Interviewer: The target is aldehyde dehydrogenase, with this sequence: MAYDIKMESRHTAKVACRLIPSASAIGTCASRRALDEAVEGIADKYEIGGDFTSTSVFYTVEFESDTSTELVSKAARDFTRWLAGRKDFCKA

The starting nanobody, numbered sequentially along the chain, is: QVQLVESGGGLVQPGGSLRLSCAASGFTSGIFAMAWFRQAPGKEREGVSWLRILSGETTYVDSVKDRFTISRHNANNTVYLQMNMLKPEDTAIYYCAAPRRIISTKDEEKFAYWGQGTQVTVSS

Co-folded model of the target and the binder:
């Protein structure tokens, strides 16, 4: 009888942030699009998974890898650096 | 080259069951999400079920909830859609799809890779 062994090999990093509508000079849809592009670019840079979820103005960005905690940590730090350069987002 | 190939479609009576398979190949870093979409004659394509690969989290459109189950076989890159209690309104071409590196999107435009589709017909 053949049996599969399930390997749980998941490394994740999450960053929470909040959109400030009154500080979004480009409009909230464009602010969201800019965040989406930043997440995708960072995920591509490290060849890892990346995405976000949101409720109202609150965003949770997540990076994950099946092999490397270091890569998800680097991605999260890159994303916090991107946030620090923005005026339309703040700490959740 | 990334490829997704569906199989398992066919003709089935109402109340019957089918299992669709989606075989994925050509992914160098693995896949992070897989989804099934369907398109009925004369209708727009709609999402059916979504799987987040590493966590195993699943989501379903309300009309198939408790009847359809998305799953993945750990030993290969095959995702399944078990369809039970089939209704005539489930008749459609079913497509499997995957985004490039996105973990849990439902947005159809984010899905970069698509299979050719497999026909499911539910009819007496």
């Amino acid at each position: 009888m053949a049996y599969d062994i399930k390997m749980e090999s998941r490394h994740t990093a999450k960053v929470a942030c909040r959109l400030i509508p009154s500080a979004s000079a480009i409009g909230t849809c464009a602010s969201r699009r800019a965040l989406d592009e930043a997440v995708e670019g960072i995920a591509d840079k490290y060849e890892i998974g990346g995405d976000f979820t949101s409720t109202s103005v609150f965003y949770t960005v997540e990076f994950e890898s099946d092999t490397s905690t270091e890569l998800v940590s680097k991605a999260a730090r890159d994303f916090t650096r991107w946030l620090a350069g923005r005026k339309d987002f703040c700490k959740a | 080259q990334v490829q997704l190939v569906e199989s398992g479609g066919g003709l089935v009576q109402p109340g019957g069951s089918l299992r669709l398979s989606c075989a994925a190949s050509g992914f160098t870093s693995g896949i992070f999400a897989m989804a099934w979409f369907r398109q009925a004659p004369g209708k727009e394509r709609e999402g059916v079920s979504w799987l987040r690969i590493l966590s195993g989290e699943t989501t379903y459109v309300d009309s198939v909830k408790d009847r359809f189950t998305i799953s993945r076989h750990n030993a290969n890159n095959t995702v399944y859609l078990q369809m039970n209690m089939l209704k005539p309104e489930d008749t459609a071409i079913y497509y499997c799809a995957a985004p490039r590196r996105i973990i849990s999107t439902k947005d159809e435009e984010k899905f970069a890779y698509w299979g050719q589709g497999t026909q499911v017909t539910v009819s007496s």

Designer: Every structure and outcome here is a computed prediction, with no experimental measurement behind it.

Interviewer: What happens with proline in place of the binder's Leu54?

Designer: The variant comes out behind the starting design, our reference, in the prediction. Leu54, in CDR2, rests against the target's Glu64 and Asp66, and with proline there is no reliable binding pose. Proline may both shorten the side chain's reach and constrain the loop.

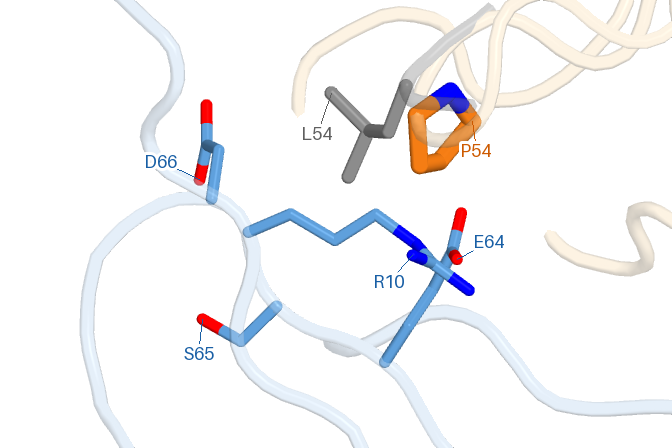
Proline in place of Leu54, overlaid on the reference pose near target Glu64 and Asp66, with the old side chain gray, the new one orange and target residues blue. Here and below, any dashes link polar atoms that lie close in one sampled model; the text goes by what most predictions agree on, which may be fewer bonds.

Interviewer: And leucine in place of Arg52, also in CDR2?

Designer: That is predicted to be deleterious. Arg52 forms salt bridges with the target's Glu62 and Glu64. Leucine has no charge to offer them, which probably explains why the binder's placement becomes uncertain.

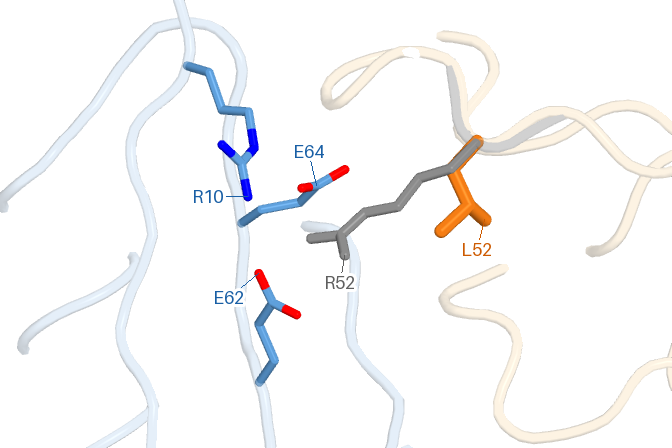
Leucine in place of Arg52, overlaid on the reference pose near target Glu62 and Glu64.

Interviewer: What about glycine in place of Ile103, in CDR3?

Designer: It falls behind in the prediction. Ile103 lies across the target's Gly49, Gly50, Asp51 and Glu64. Those glycines leave a stretch of strand open for a side chain to cover. Glycine presumably leaves it bare, and no dependable pose emerges.

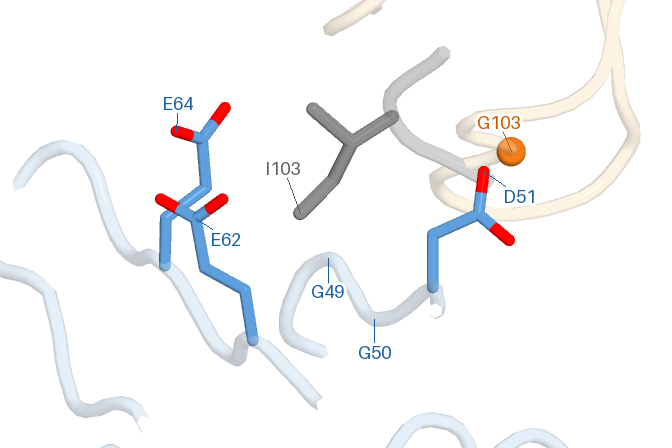
Glycine in place of Ile103, overlaid on the reference pose near target Gly49, Gly50 and Asp51.

Interviewer: Next door, asparagine in place of Ile102?

Designer: The change is predicted to be deleterious. Ile102 only grazes the target's Glu40, Gly50 and Asp51, yet the variant has no settled pose. Such light contacts don't explain the loss.

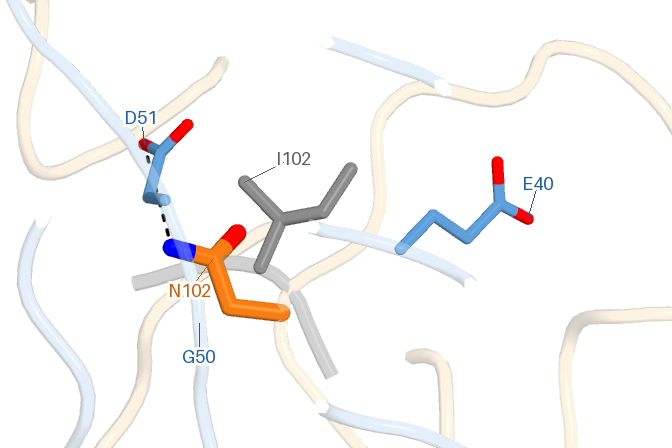
Asparagine in place of Ile102, with target Glu40, Gly50 and Asp51.

Interviewer: How does glycine in place of CDR3's Arg100 fare?

Designer: The prediction puts it behind. Arg100 pairs with Asp44 on a target helix, and the variant cannot be placed with confidence. Losing the salt bridge may be responsible, though glycine could also loosen the loop.

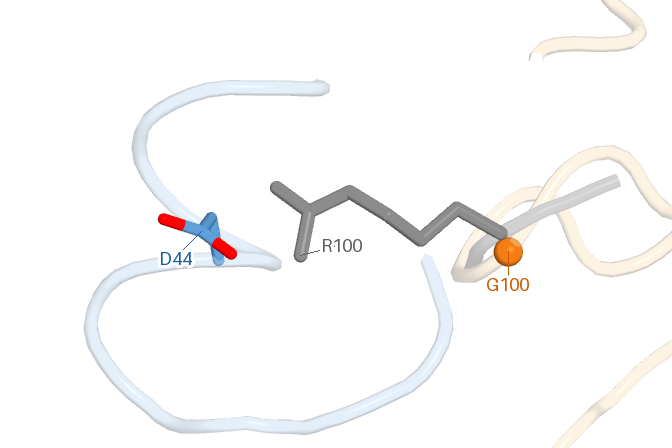
Glycine in place of Arg100, with target Asp44.

Interviewer: What about asparagine in place of the binder's Arg52?

Designer: It comes out behind in the prediction, without a clear pose. Asparagine is polar but short and neutral, so polarity alone seems a poor substitute for the salt bridges to the target's Glu62 and Glu64.

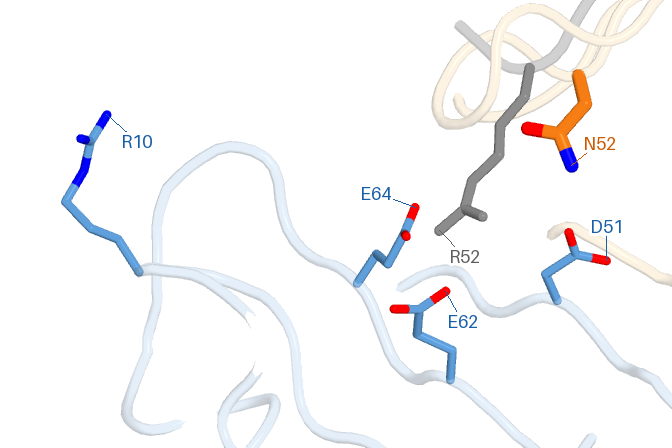
Asparagine in place of Arg52, with target Glu62 and Glu64.

Interviewer: And valine in place of the binder's Ile103?

Designer: This is predicted to be deleterious. Valine is just one carbon smaller, yet the pose becomes unreliable. Together with the glycine result, that suggests the patch around the target's Gly49 and Gly50 needs isoleucine's full reach.

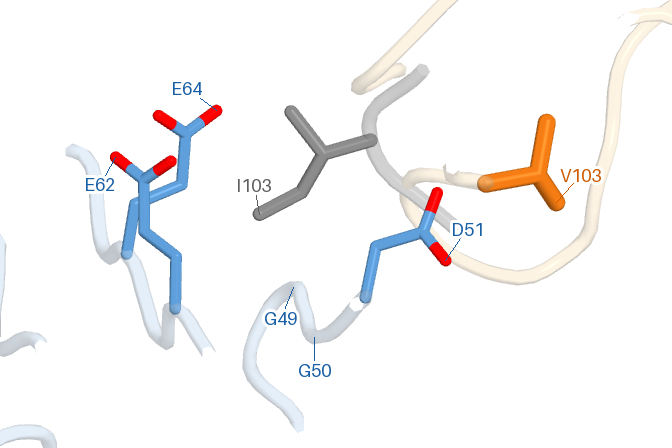
Valine in place of Ile103, overlaid on the reference pose near target Gly49, Gly50 and Asp51.

Interviewer: In CDR1, what does proline in place of Phe32 do?

Designer: It trails the reference in the prediction. Phe32 sets its ring against the target's Ile48, Gly49 and Glu64, whereas the variant finds no convincing placement. Proline probably cannot cover that surface and may distort the loop.

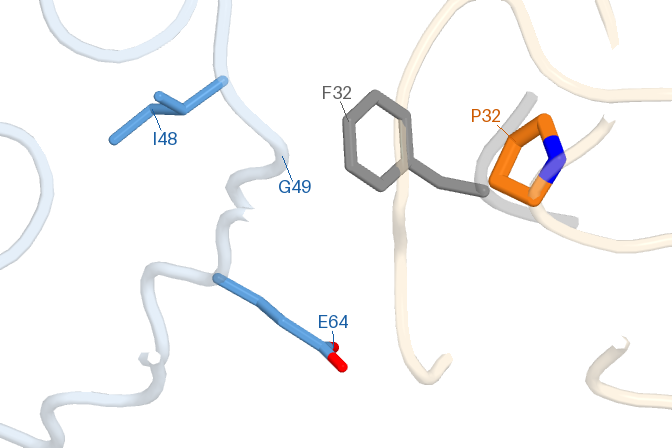
Proline in place of Phe32, with target Ile48, Gly49 and Glu64.

Interviewer: Suppose CDR2 takes aspartate in place of Arg52 and glutamine in place of Ser55?

Designer: The pair is predicted to be deleterious, and the pose is uncertain. Ser55 has no stable target contact to lose, while aspartate puts a negative charge where arginine bridges the target's Glu62 and Glu64. Repulsion is plausible, but this variant doesn't separate the two changes.

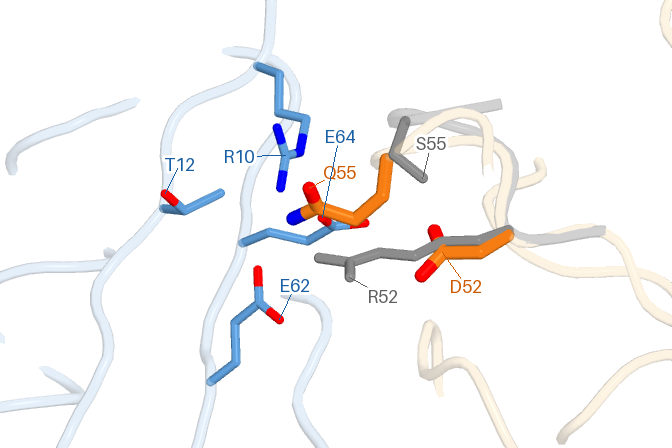
Aspartate in place of Arg52 and glutamine in place of Ser55, overlaid on the reference pose near target Thr12, Glu62 and Glu64.

Interviewer: What about aspartate in place of the binder's Leu54?

Designer: That lands behind in the prediction, with no trustworthy pose. Leucine sits against the target's Glu64 and Asp66, and those acidic neighbours would probably repel another carboxylate.

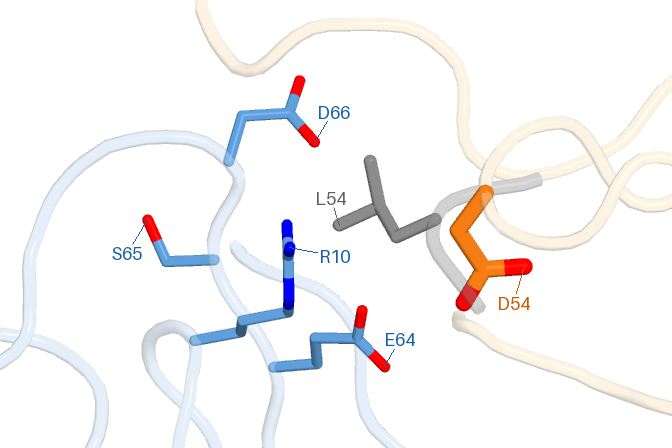
Aspartate in place of Leu54, with target Glu64 and Asp66.

Interviewer: And a binder with aspartate in place of Phe32 plus asparagine in place of Leu54?

Designer: Together they are predicted to be deleterious. The original side chains cover the target's Ile48, Gly49, Glu64 and Asp66 between them, and the variant's position is unresolved. Lost nonpolar packing is a likely cause, though neither change can be singled out.

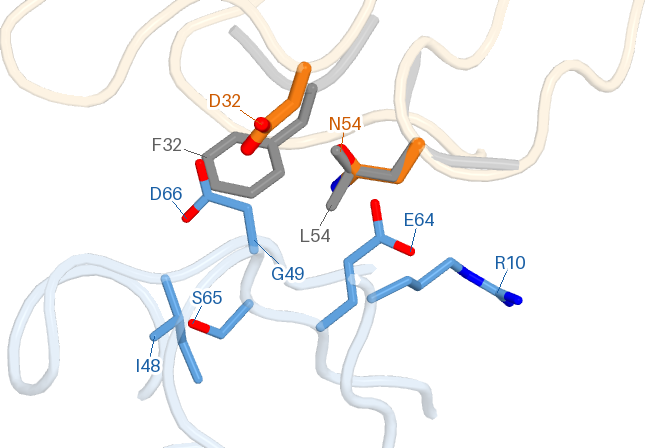
Aspartate in place of Phe32 and asparagine in place of Leu54, overlaid on the reference pose near target Ile48, Gly49, Glu64 and Asp66.

Interviewer: How about glutamine in place of Ser104, in CDR3?

Designer: This variant comes out ahead in the prediction and becomes the reference. Glutamine keeps serine's backbone hydrogen bond to the target's Asp51. The binder's Ile103 gains one to Asp51 too, while its Lys110 loses a salt bridge with the target's Glu40. The benefit may come from how the loop settles against the strand.

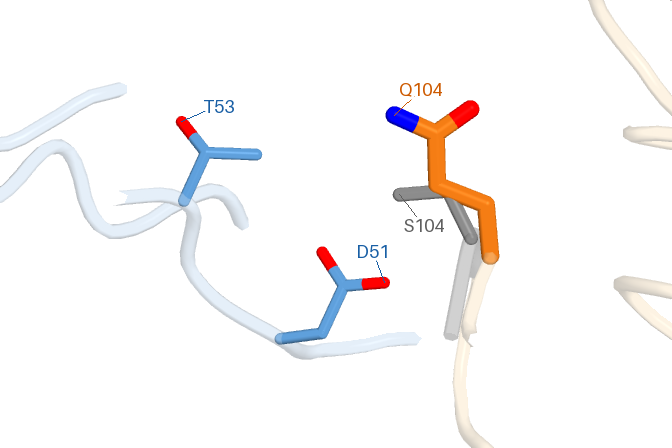
Glutamine in place of Ser104, with target Asp51 and Thr53.

Interviewer: On that binder, what about glutamine in place of Ser55 with threonine in place of Ile102?

Designer: The combination is predicted to be beneficial, so both join the reference. Unlike serine, Gln55 brushes the target's Thr12, Glu62 and Glu64. Thr102 leans on the target's Asp51, as isoleucine does in the preceding reference. These small differences don't reveal which change helps.

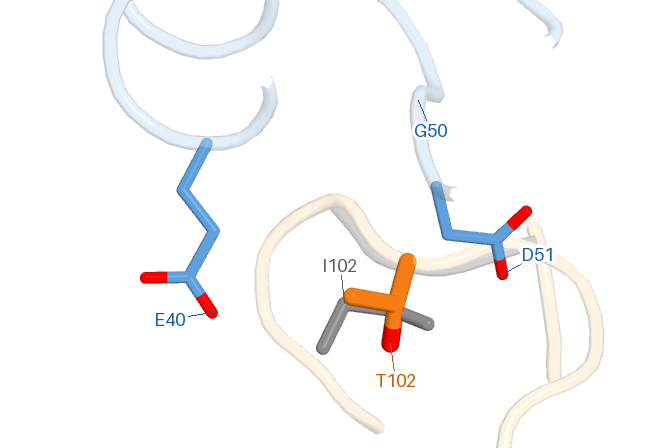
Threonine in place of Ile102, with target Glu40, Gly50 and Asp51.

Interviewer: What does tyrosine in place of the binder's Arg52 do?

Designer: It comes out far behind in the prediction, with no secure pose. Tyrosine is large and can form hydrogen bonds, but not salt bridges with the target's Glu62 and Glu64. Like the other replacements here, it points to a need for positive charge.

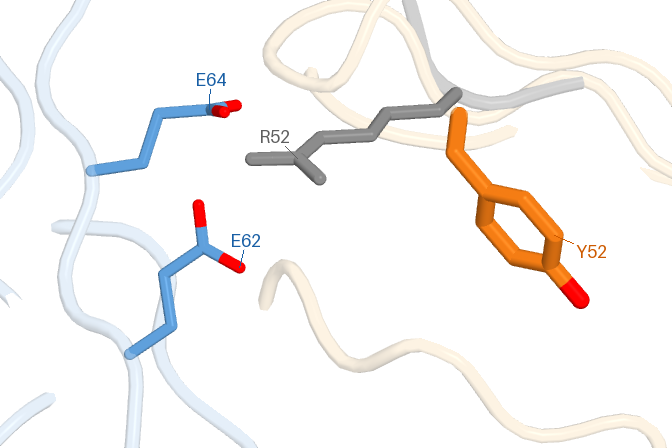
Tyrosine in place of Arg52, overlaid on the reference pose near target Glu62 and Glu64.

Interviewer: And proline in place of the binder's Gln55?

Designer: That is predicted to be strongly deleterious, leaving the placement in doubt. Glutamine's faint contacts with the target's Thr12, Glu62 and Glu64 hardly account for so large a drop. Proline may instead disrupt the backbone shape of CDR2.

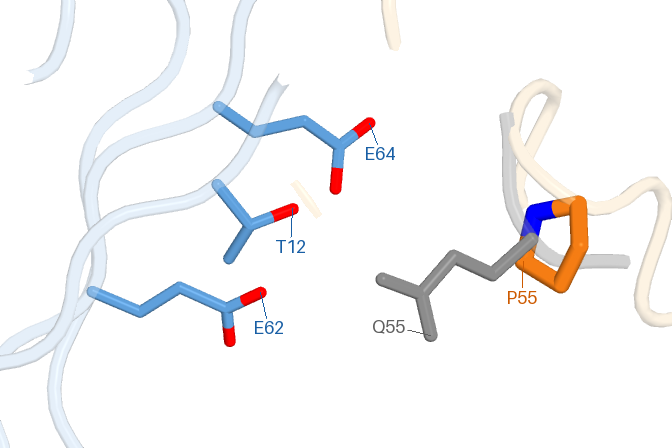
Proline in place of Gln55, with target Thr12, Glu62 and Glu64.

Interviewer: What about tyrosine in place of the binder's Thr102?

Designer: The prediction puts it ahead, and it is kept. Tyrosine retains the contact with the target's Asp51, adds packing against Asp36 and Glu40, and hydrogen-bonds to Asp36. Its long, hydroxyl-tipped ring appears well suited to spanning strand and helix. Elsewhere, the binder's Ser29 now meets the target's Glu47.

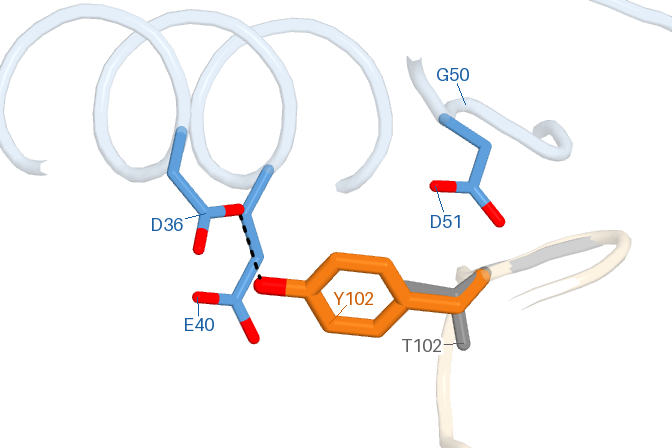
Tyrosine in place of Thr102, with target Asp36, Glu40 and Asp51.

Interviewer: Which design is best overall?

Designer: The one carrying Gln55, Tyr102 and Gln104, which comes out far ahead of the start in the prediction and has a confidently modelled interface: QVQLVESGGGLVQPGGSLRLSCAASGFTSGIFAMAWFRQAPGKEREGVSWLRILQGETTYVDSVKDRFTISRHNANNTVYLQMNMLKPEDTAIYYCAAPRRYIQTKDEEKFAYWGQGTQVTVSS

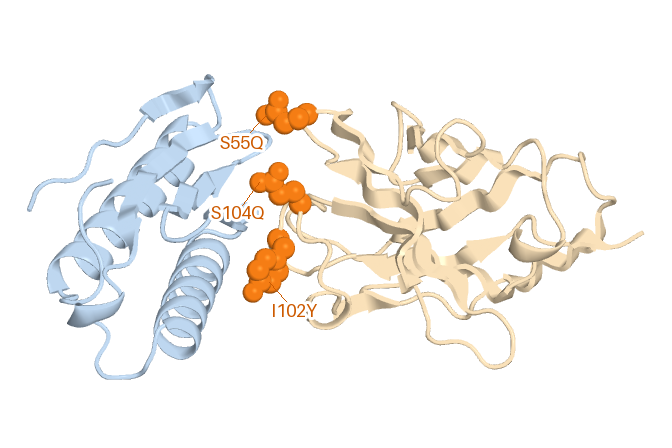
The whole final complex, with the target pale blue, the binder pale orange and side chains that differ from the start as orange spheres.

Interviewer: So what does this target want from a binder?

Designer: The predictions favor positive side chains facing its acidic surface. The binder's Arg52 pairs with target Glu62 and Glu64, and its Arg100 with target Asp44. Binder Arg101 and Lys110 also form salt bridges, to Asp44 and Asp36 respectively, though no variant probes them.

They also favor substantial nonpolar side chains at the binder's Phe32, Leu54 and Ile103, and a tyrosine at 102 that reaches the target helix. Binder residues 103 to 105 hold the target's Asp51 through backbone hydrogen bonds, with glutamine preferred over serine at 104. Glutamine fits at 55, although its own contribution is unclear.

The changes to avoid, by these predictions, are removing the charge at binder positions 52 or 100, shrinking 103, putting asparagine at 102 or aspartate at 54, and introducing proline at 32, 54 or 55.